The target is a polyketide cyclase from Devosia.

Target sequence: MLEPHAIETYIDKPVTEVYRFLASPWNYPRWAAINAATFRQIGPLEWAGDTEFGPRIVRFSPPNGEGILDHAVYKAGEEPVMMPLRVTVDGNRTLVTFVFYRRPGMDDEQLASALEWIRTDFTALKSLLEV

Starting minibinder: MTKQEVVDEYAEKFARAHNSYEEEIAGAGEDVKAKVFEILFKARVKMKREIKKIKDSDVEKAKKLAEKIFKEAKEEIREVIEKAKQ

In silico complex, binder last:
Amino acid sequence: MLEPHAIETYIDKPVTEVYRFLASPWNYPRWAAINAATFRQIGPLEWAGDTEFGPRIVRFSPPNGEGILDHAVYKAGEEPVMMPLRVTVDGNRTLVTFVFYRRPGMDDEQLASALEWIRTDFTALKSLLEV
Amino acid sequence: MTKQEVVDEYAEKFARAHNSYEEEIAGAGEDVKAKVFEILFKARVKMKREIKKIKDSDVEKAKKLAEKIFKEAKEEIREVIEKAKQ
């Protein structure tokens, strides 16, 4: 089992609004660190785009009523590892929960950097939705 | 204000700018959109890398650098948009 690292944020909006925003791959570059100019669909659930570390594929979850937004970010030819992203009701607001799995060979500095990026992405996401 | 608060402030500013440009240039050609969003993406990456090099206690330097990078990106994007109107 890969080592899990949970990150959460609360968004002061209804869960249906948060889910709708996150469920559309078109919105991904607005908050995540991927180049919107290169981000395009290449399969039913797969989108490709450039990151600061080169090209990546993002596989999204299919639409559902369960708040499931799991996705994988991976190089072409690699086996995708779906990382849980969930939205749940918390009163009048939404709890967003993400689990990042440490990859084999990822040292502590690489892990800390990845978690810092994810936290920054969630700060952007919260700001976009709560305006 | 802390260095982390500067980082958070500009993560928000970049996200809002992205959304605003998407609306402003919705009718523009794909080459204009590509240029605009590439500039914005590169500025976001540059800011992350450069602010990391600044001591946590040197908040004013981090703020000045963040402001400069963001302003220059917006100016460059404005030039692209205005040129496309000609």

However plausible, the structures and binding effects described here are computed, not measured.

The first design carries N19A, in the binder's helix 1, and is classed as affinity-enhancing in the prediction. N19 hydrogen-bonds to target R30, whereas alanine only grazes target L128. Meanwhile binder E22 gains a salt bridge with R30, so removing the amide may free that arginine for a charged partner. This design becomes the current lead.

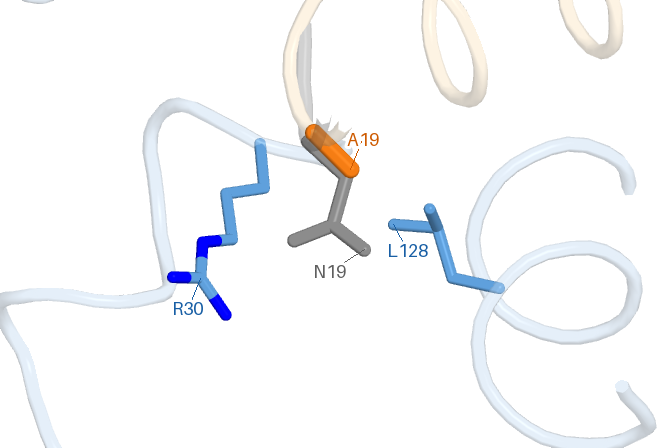
N19A beside target R30 and L128, with the old side chain gray, the new one orange and target residues blue. These views use one predicted model apiece and draw its polar contacts as dashes; the text goes by what most predictions agree on, which may be fewer bonds.

Together, R16S and E22T make the binder's predicted binding far worse. Binder R16 lightly touches target S127, L128 and V131, and E22 holds the salt bridge to target R30. The variant cannot be placed reliably on the target. Losing the charge pair is a plausible cause, but the two substitutions cannot be separated, and neither is kept.

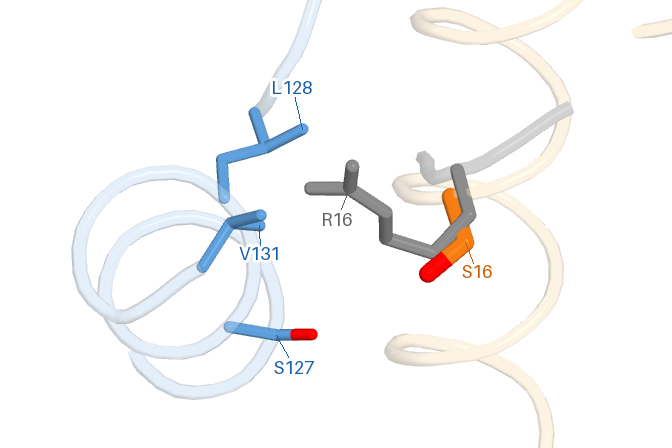
R16S with target S127, L128 and V131.

If V45R is introduced in helix 2, binding is expected to suffer. Valine rests against target E52, and so does arginine, without forming the salt bridge that their charges would allow. A long, flexible side chain may simply cost more to hold in place for the same contact. V45 stays.

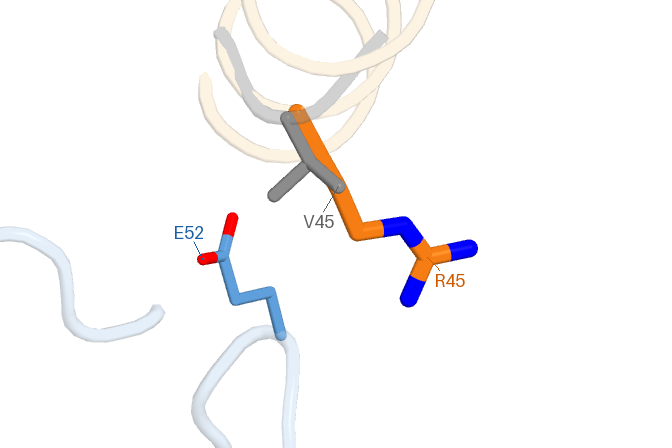
V45R next to target E52.

The A15H variant shows far poorer predicted binding and is dropped. Binder A15 fits its methyl group against A124 and L128 on a target helix. With histidine, no dependable arrangement of the complex emerges, probably because the helices approach too closely to admit a ring.

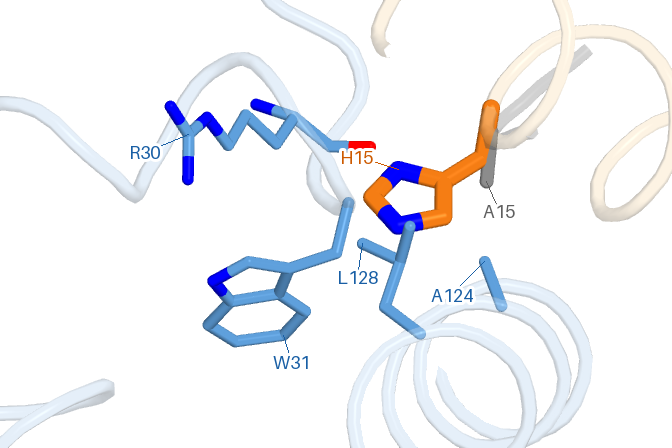
A15H laid onto the earlier design's pose, with target R30, W31, A124 and L128.

R16L comes out as affinity-reducing in the calculation. Leucine settles against target V131, replacing arginine's light contacts with target S127, L128 and V131. That hydrophobic contact apparently does not make up for losing a long, charged side chain, and the current lead keeps R16.

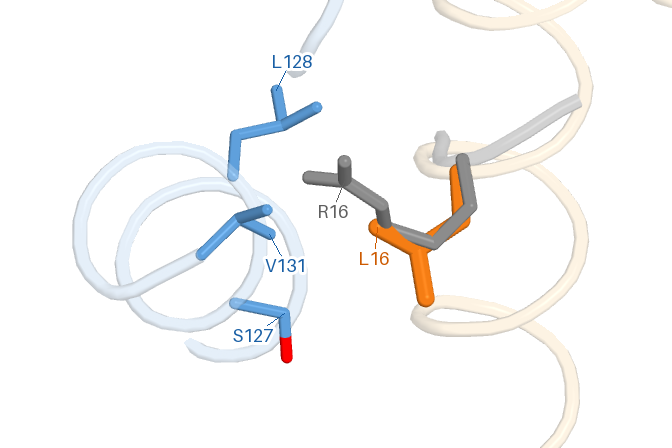
R16L with target S127, L128 and V131.

With E12A, the binder is predicted to bind about as well as before. Glutamate lies against target T123 and S127, while alanine only brushes these and A124. Elsewhere, binder A15 loses its packing with target L128, binder E38 loses a hydrogen bond to target N35, and binder R44 moves its hydrogen bond from the backbone of target A32 to that of W31. The glutamate seems dispensable, but removing it gains nothing, so it stays.

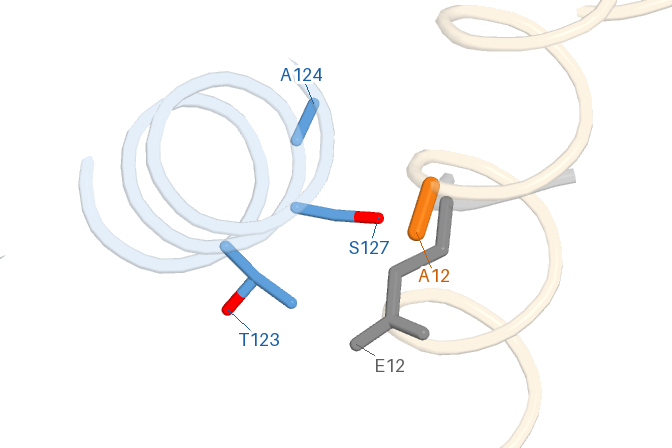
E12A facing target T123, A124 and S127.

If R16K is introduced, the computed verdict is essentially no change. Lysine keeps glancing contacts with target S127 and L128, though not V131. Set beside leucine, this suggests that length and positive charge matter more here than close packing. The current lead is unchanged.

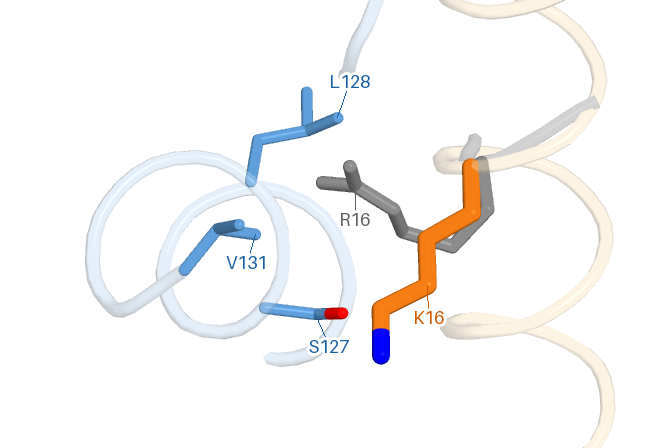
R16K near target S127, L128 and V131.

The A15S variant shows much poorer modelled binding. Alanine's packing against target A124 and L128 gives way to a hydrogen bond from serine to the backbone of target R30. Since even an added hydroxyl is so costly, the site probably needs a side chain that is both small and nonpolar. The current lead keeps A15.

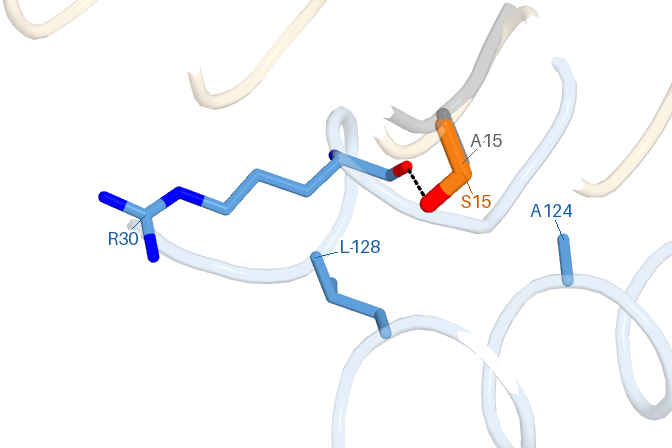
A15S with target R30, A124 and L128.

The design with R16F and R44K is classed as affinity-reducing in the prediction. Phenylalanine lies more firmly than arginine against target S127, L128 and V131. At binder position 44, lysine gives up the hydrogen bond to the target's A32 backbone and only skims P29, A32 and W117. Binder E12 also loses its packing with target T123. Either substitution could be responsible, and both are discarded.

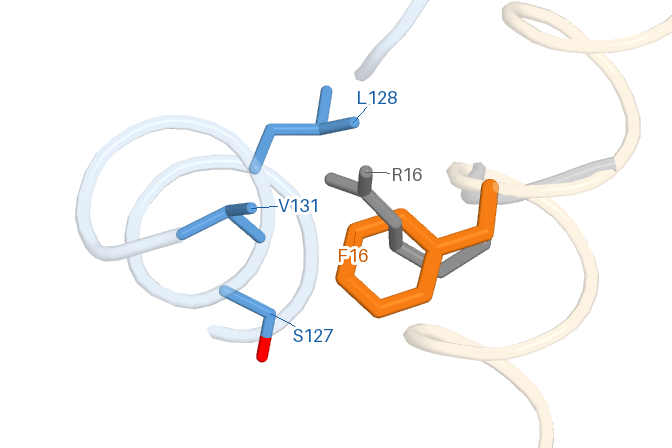
R16F with target S127, L128 and V131.

The pair H18L and F41Y is predicted to make the binder bind far worse. Binder H18 contacts target P29 and R30, but leucine retains only R30. Tyrosine keeps F41's contacts with target I34, N35 and T51, adding A33 and a hydrogen bond to the E52 backbone. Binder R44 gains a bond to the target's W31 backbone, while binder E12 loses its packing with target T123. These contacts do not explain so large a drop. Neither substitution is kept.

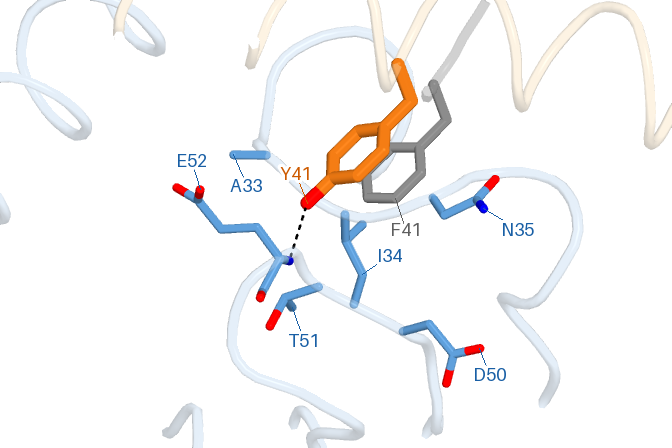
F41Y among target A33, I34, N35, D50, T51 and E52.

If V45H is introduced, the forecast for binding is a large impairment. Where valine contacts target E52, histidine also reaches target A33 and W117 and hydrogen-bonds to E52. More contact is no guarantee of a better fit: partly burying a bulky, polar ring may cost more than it returns. The current lead keeps valine.

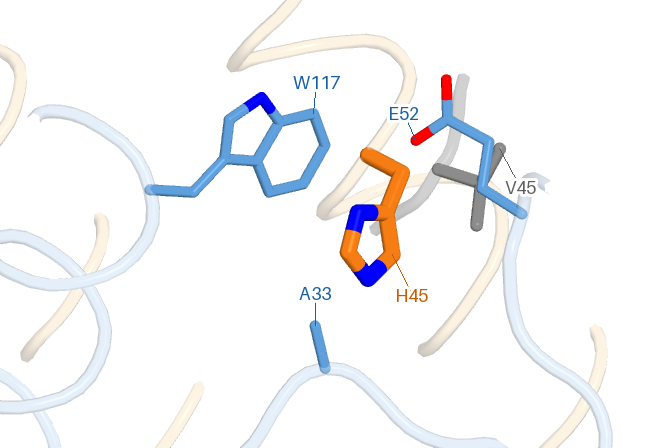
V45H with target A33, E52 and W117.

The K48L variant shows better predicted binding. Both side chains lean from helix 2 onto target W117, but leucine covers the indole without bringing a charge along, which may be the advantage. Binder A11 now meets target T120 and T123, binder R44 switches from the target's A32 backbone to W31, and binder E38 loses its bond to target N35. K48L joins N19A in the current lead.

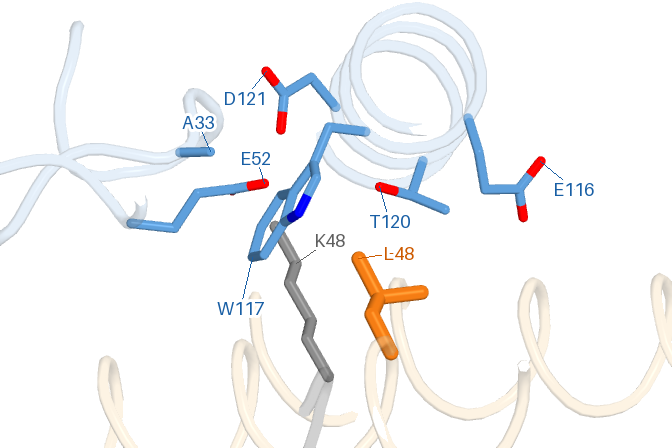
K48L amid target A33, E52, E116, W117, T120 and D121.

R16V is computed to be affinity-reducing. In the current lead, R16 hydrogen-bonds to target S127; valine makes no lasting contact, presumably because it is too short. Binder E12 and R44 also lose their packing with target T123 and W117, respectively, and binder R49 loses a hydrogen bond to the target's E52 backbone. Arginine stays.

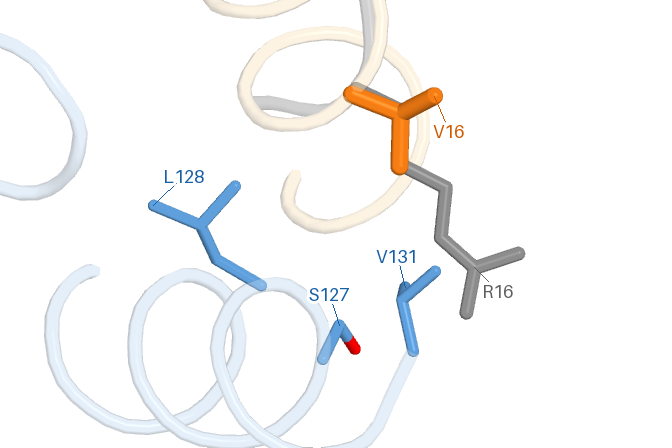
R16V with target S127, L128 and V131.

E38Q combined with F41I makes modelled binding far worse. Binder E38 only grazes target N35, whereas F41 spreads across target loop residues A33, I34, N35 and T51. The variant has no trustworthy bound position. Loss of the broad aromatic ring seems the likelier cause, though it is not tested alone. Both substitutions are left behind.

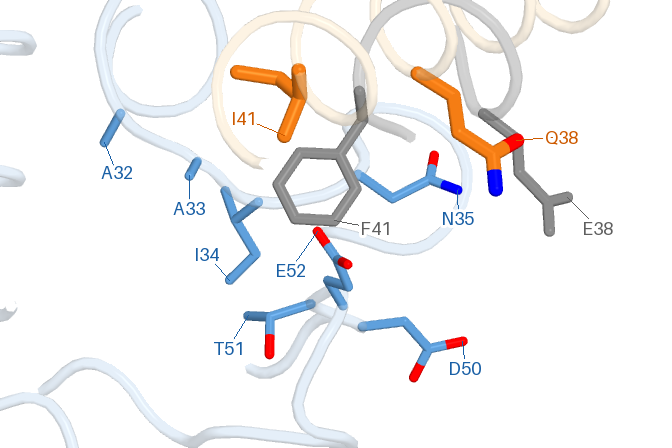
F41I and E38Q with target A32 to N35 and D50 to E52.

If L48Q is introduced, binding is expected to improve. Glutamine keeps leucine's contact with target W117 and adds T120, so a neutral, polar side chain may suit this partly aromatic, partly polar patch. Binder Q4 gains a hydrogen bond to target T120, binder R44 a contact with target A33, and binder K52 a salt bridge with target E116. In exchange, binder A11 loses its packing with target T120 and T123, as does binder A15 with target A124. The current lead now carries N19A and Q48.

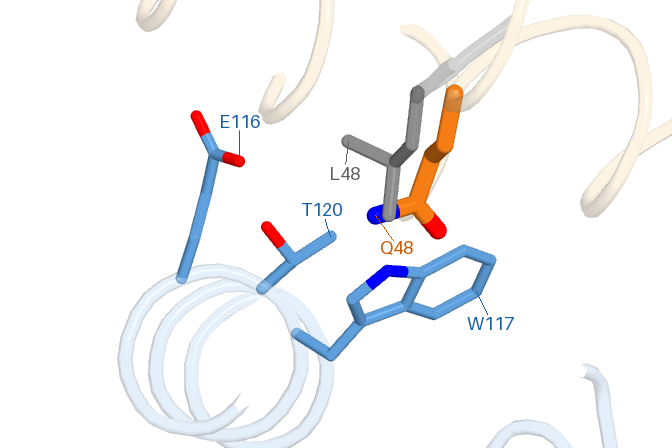
L48Q beside target E116, W117 and T120.

The variant with F37S and V45I shows far poorer computed binding. Binder F37 rests on target A36, while serine hardly reaches N35, A36 and A37. Isoleucine preserves valine's contacts with target E52 and W117. Binder R16 loses its bond to the target's S127 backbone, and binder E22 and R44 lose packing with target R30 and A33, respectively. The missing ring is a suspect, but so is extra bulk at position 45. Neither substitution is adopted.

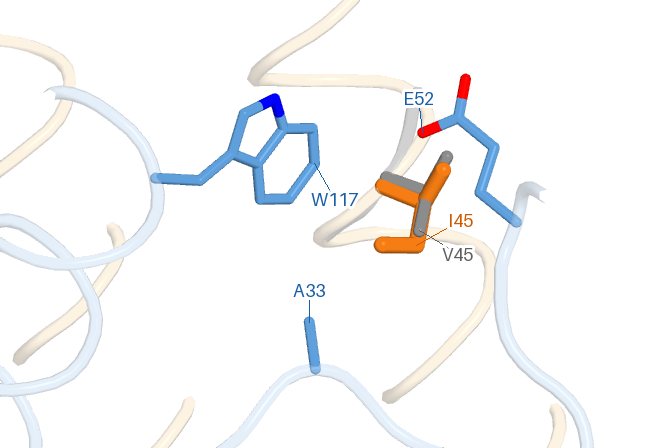
V45I with target A33, E52 and W117.

E22R is predicted to be severely affinity-reducing. Binder E22 lies along target R30 and forms a salt bridge with it, and with arginine there the complex can no longer be modelled with confidence. Repulsion between two positive side chains is the natural inference. Glutamate stays.

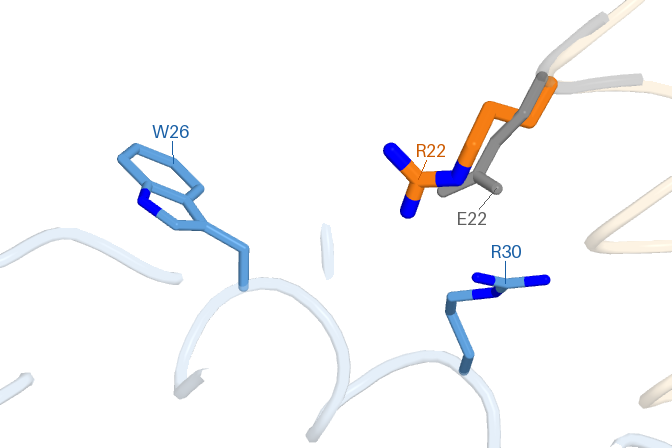
E22R near target W26 and R30.

D8E with F37Y makes the binder bind better, according to the prediction. Glutamate keeps aspartate's contact with target T123, and tyrosine extends the ring's contact from target A36 to A37 as well. Binder Q4 gains packing with target E116, while binder E22 loses its packing with target R30 but keeps the salt bridge. The wider aromatic contact could help, as could glutamate's greater preference for helices. Both substitutions enter the current lead.

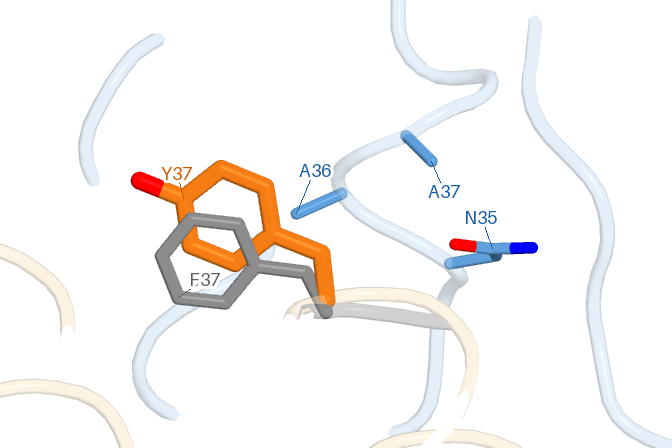
F37Y with target N35, A36 and A37.

If Q48I is introduced, the predicted verdict for binding is impairment. Isoleucine retains target W117 but gives up glutamine's contact with T120, and binder V45 loses its packing with W117. New hydrogen bonds from binder Q4 to the target's E116 backbone and from binder K52 to target S113 apparently do not compensate. The shorter, branched side chain probably spans this patch less well, so Q48 stays.

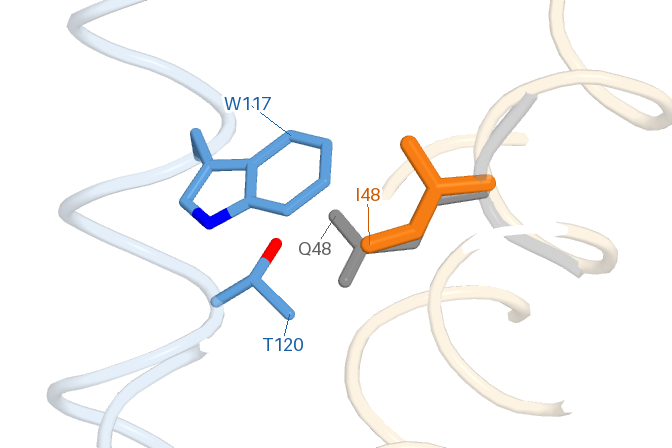
Q48I beside target W117 and T120.

The best design overall carries D8E, N19A, F37Y and K48Q. It is predicted to bind far better than the start, with a confidently modelled interface.

Final sequence: MTKQEVVEEYAEKFARAHASYEEEIAGAGEDVKAKVYEILFKARVKMQREIKKIKDSDVEKAKKLAEKIFKEAKEEIREVIEKAKQ

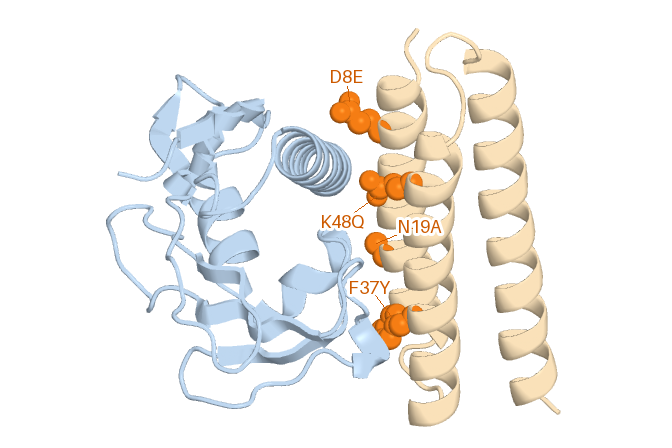
The whole final complex, with the target pale blue, the binder pale orange and the side chains that differ from the start as orange spheres.

The predictions favor a binder whose first helix offers target R30 an acidic partner at E22, with H18 alongside and alanine rather than asparagine at 19. Binder position 15 does best as alanine among the residues tried. Position 16, near target S127, prefers arginine or lysine to a hydrophobic residue, while E12 tolerates trimming to alanine.

On the second helix, they favor tyrosine at 37 against target A36 and A37, phenylalanine at 41 against the target's loops, and arginine at 44 reaching the target's backbone and D121, although the evidence for all three comes from paired substitutions. Binder position 45 suits a compact valine, and 48 a neutral glutamine spanning target W117 and T120. They disfavor a positive charge at 22, larger side chains at 15 or 45, and extra contacts bought by putting polar groups into snug sites.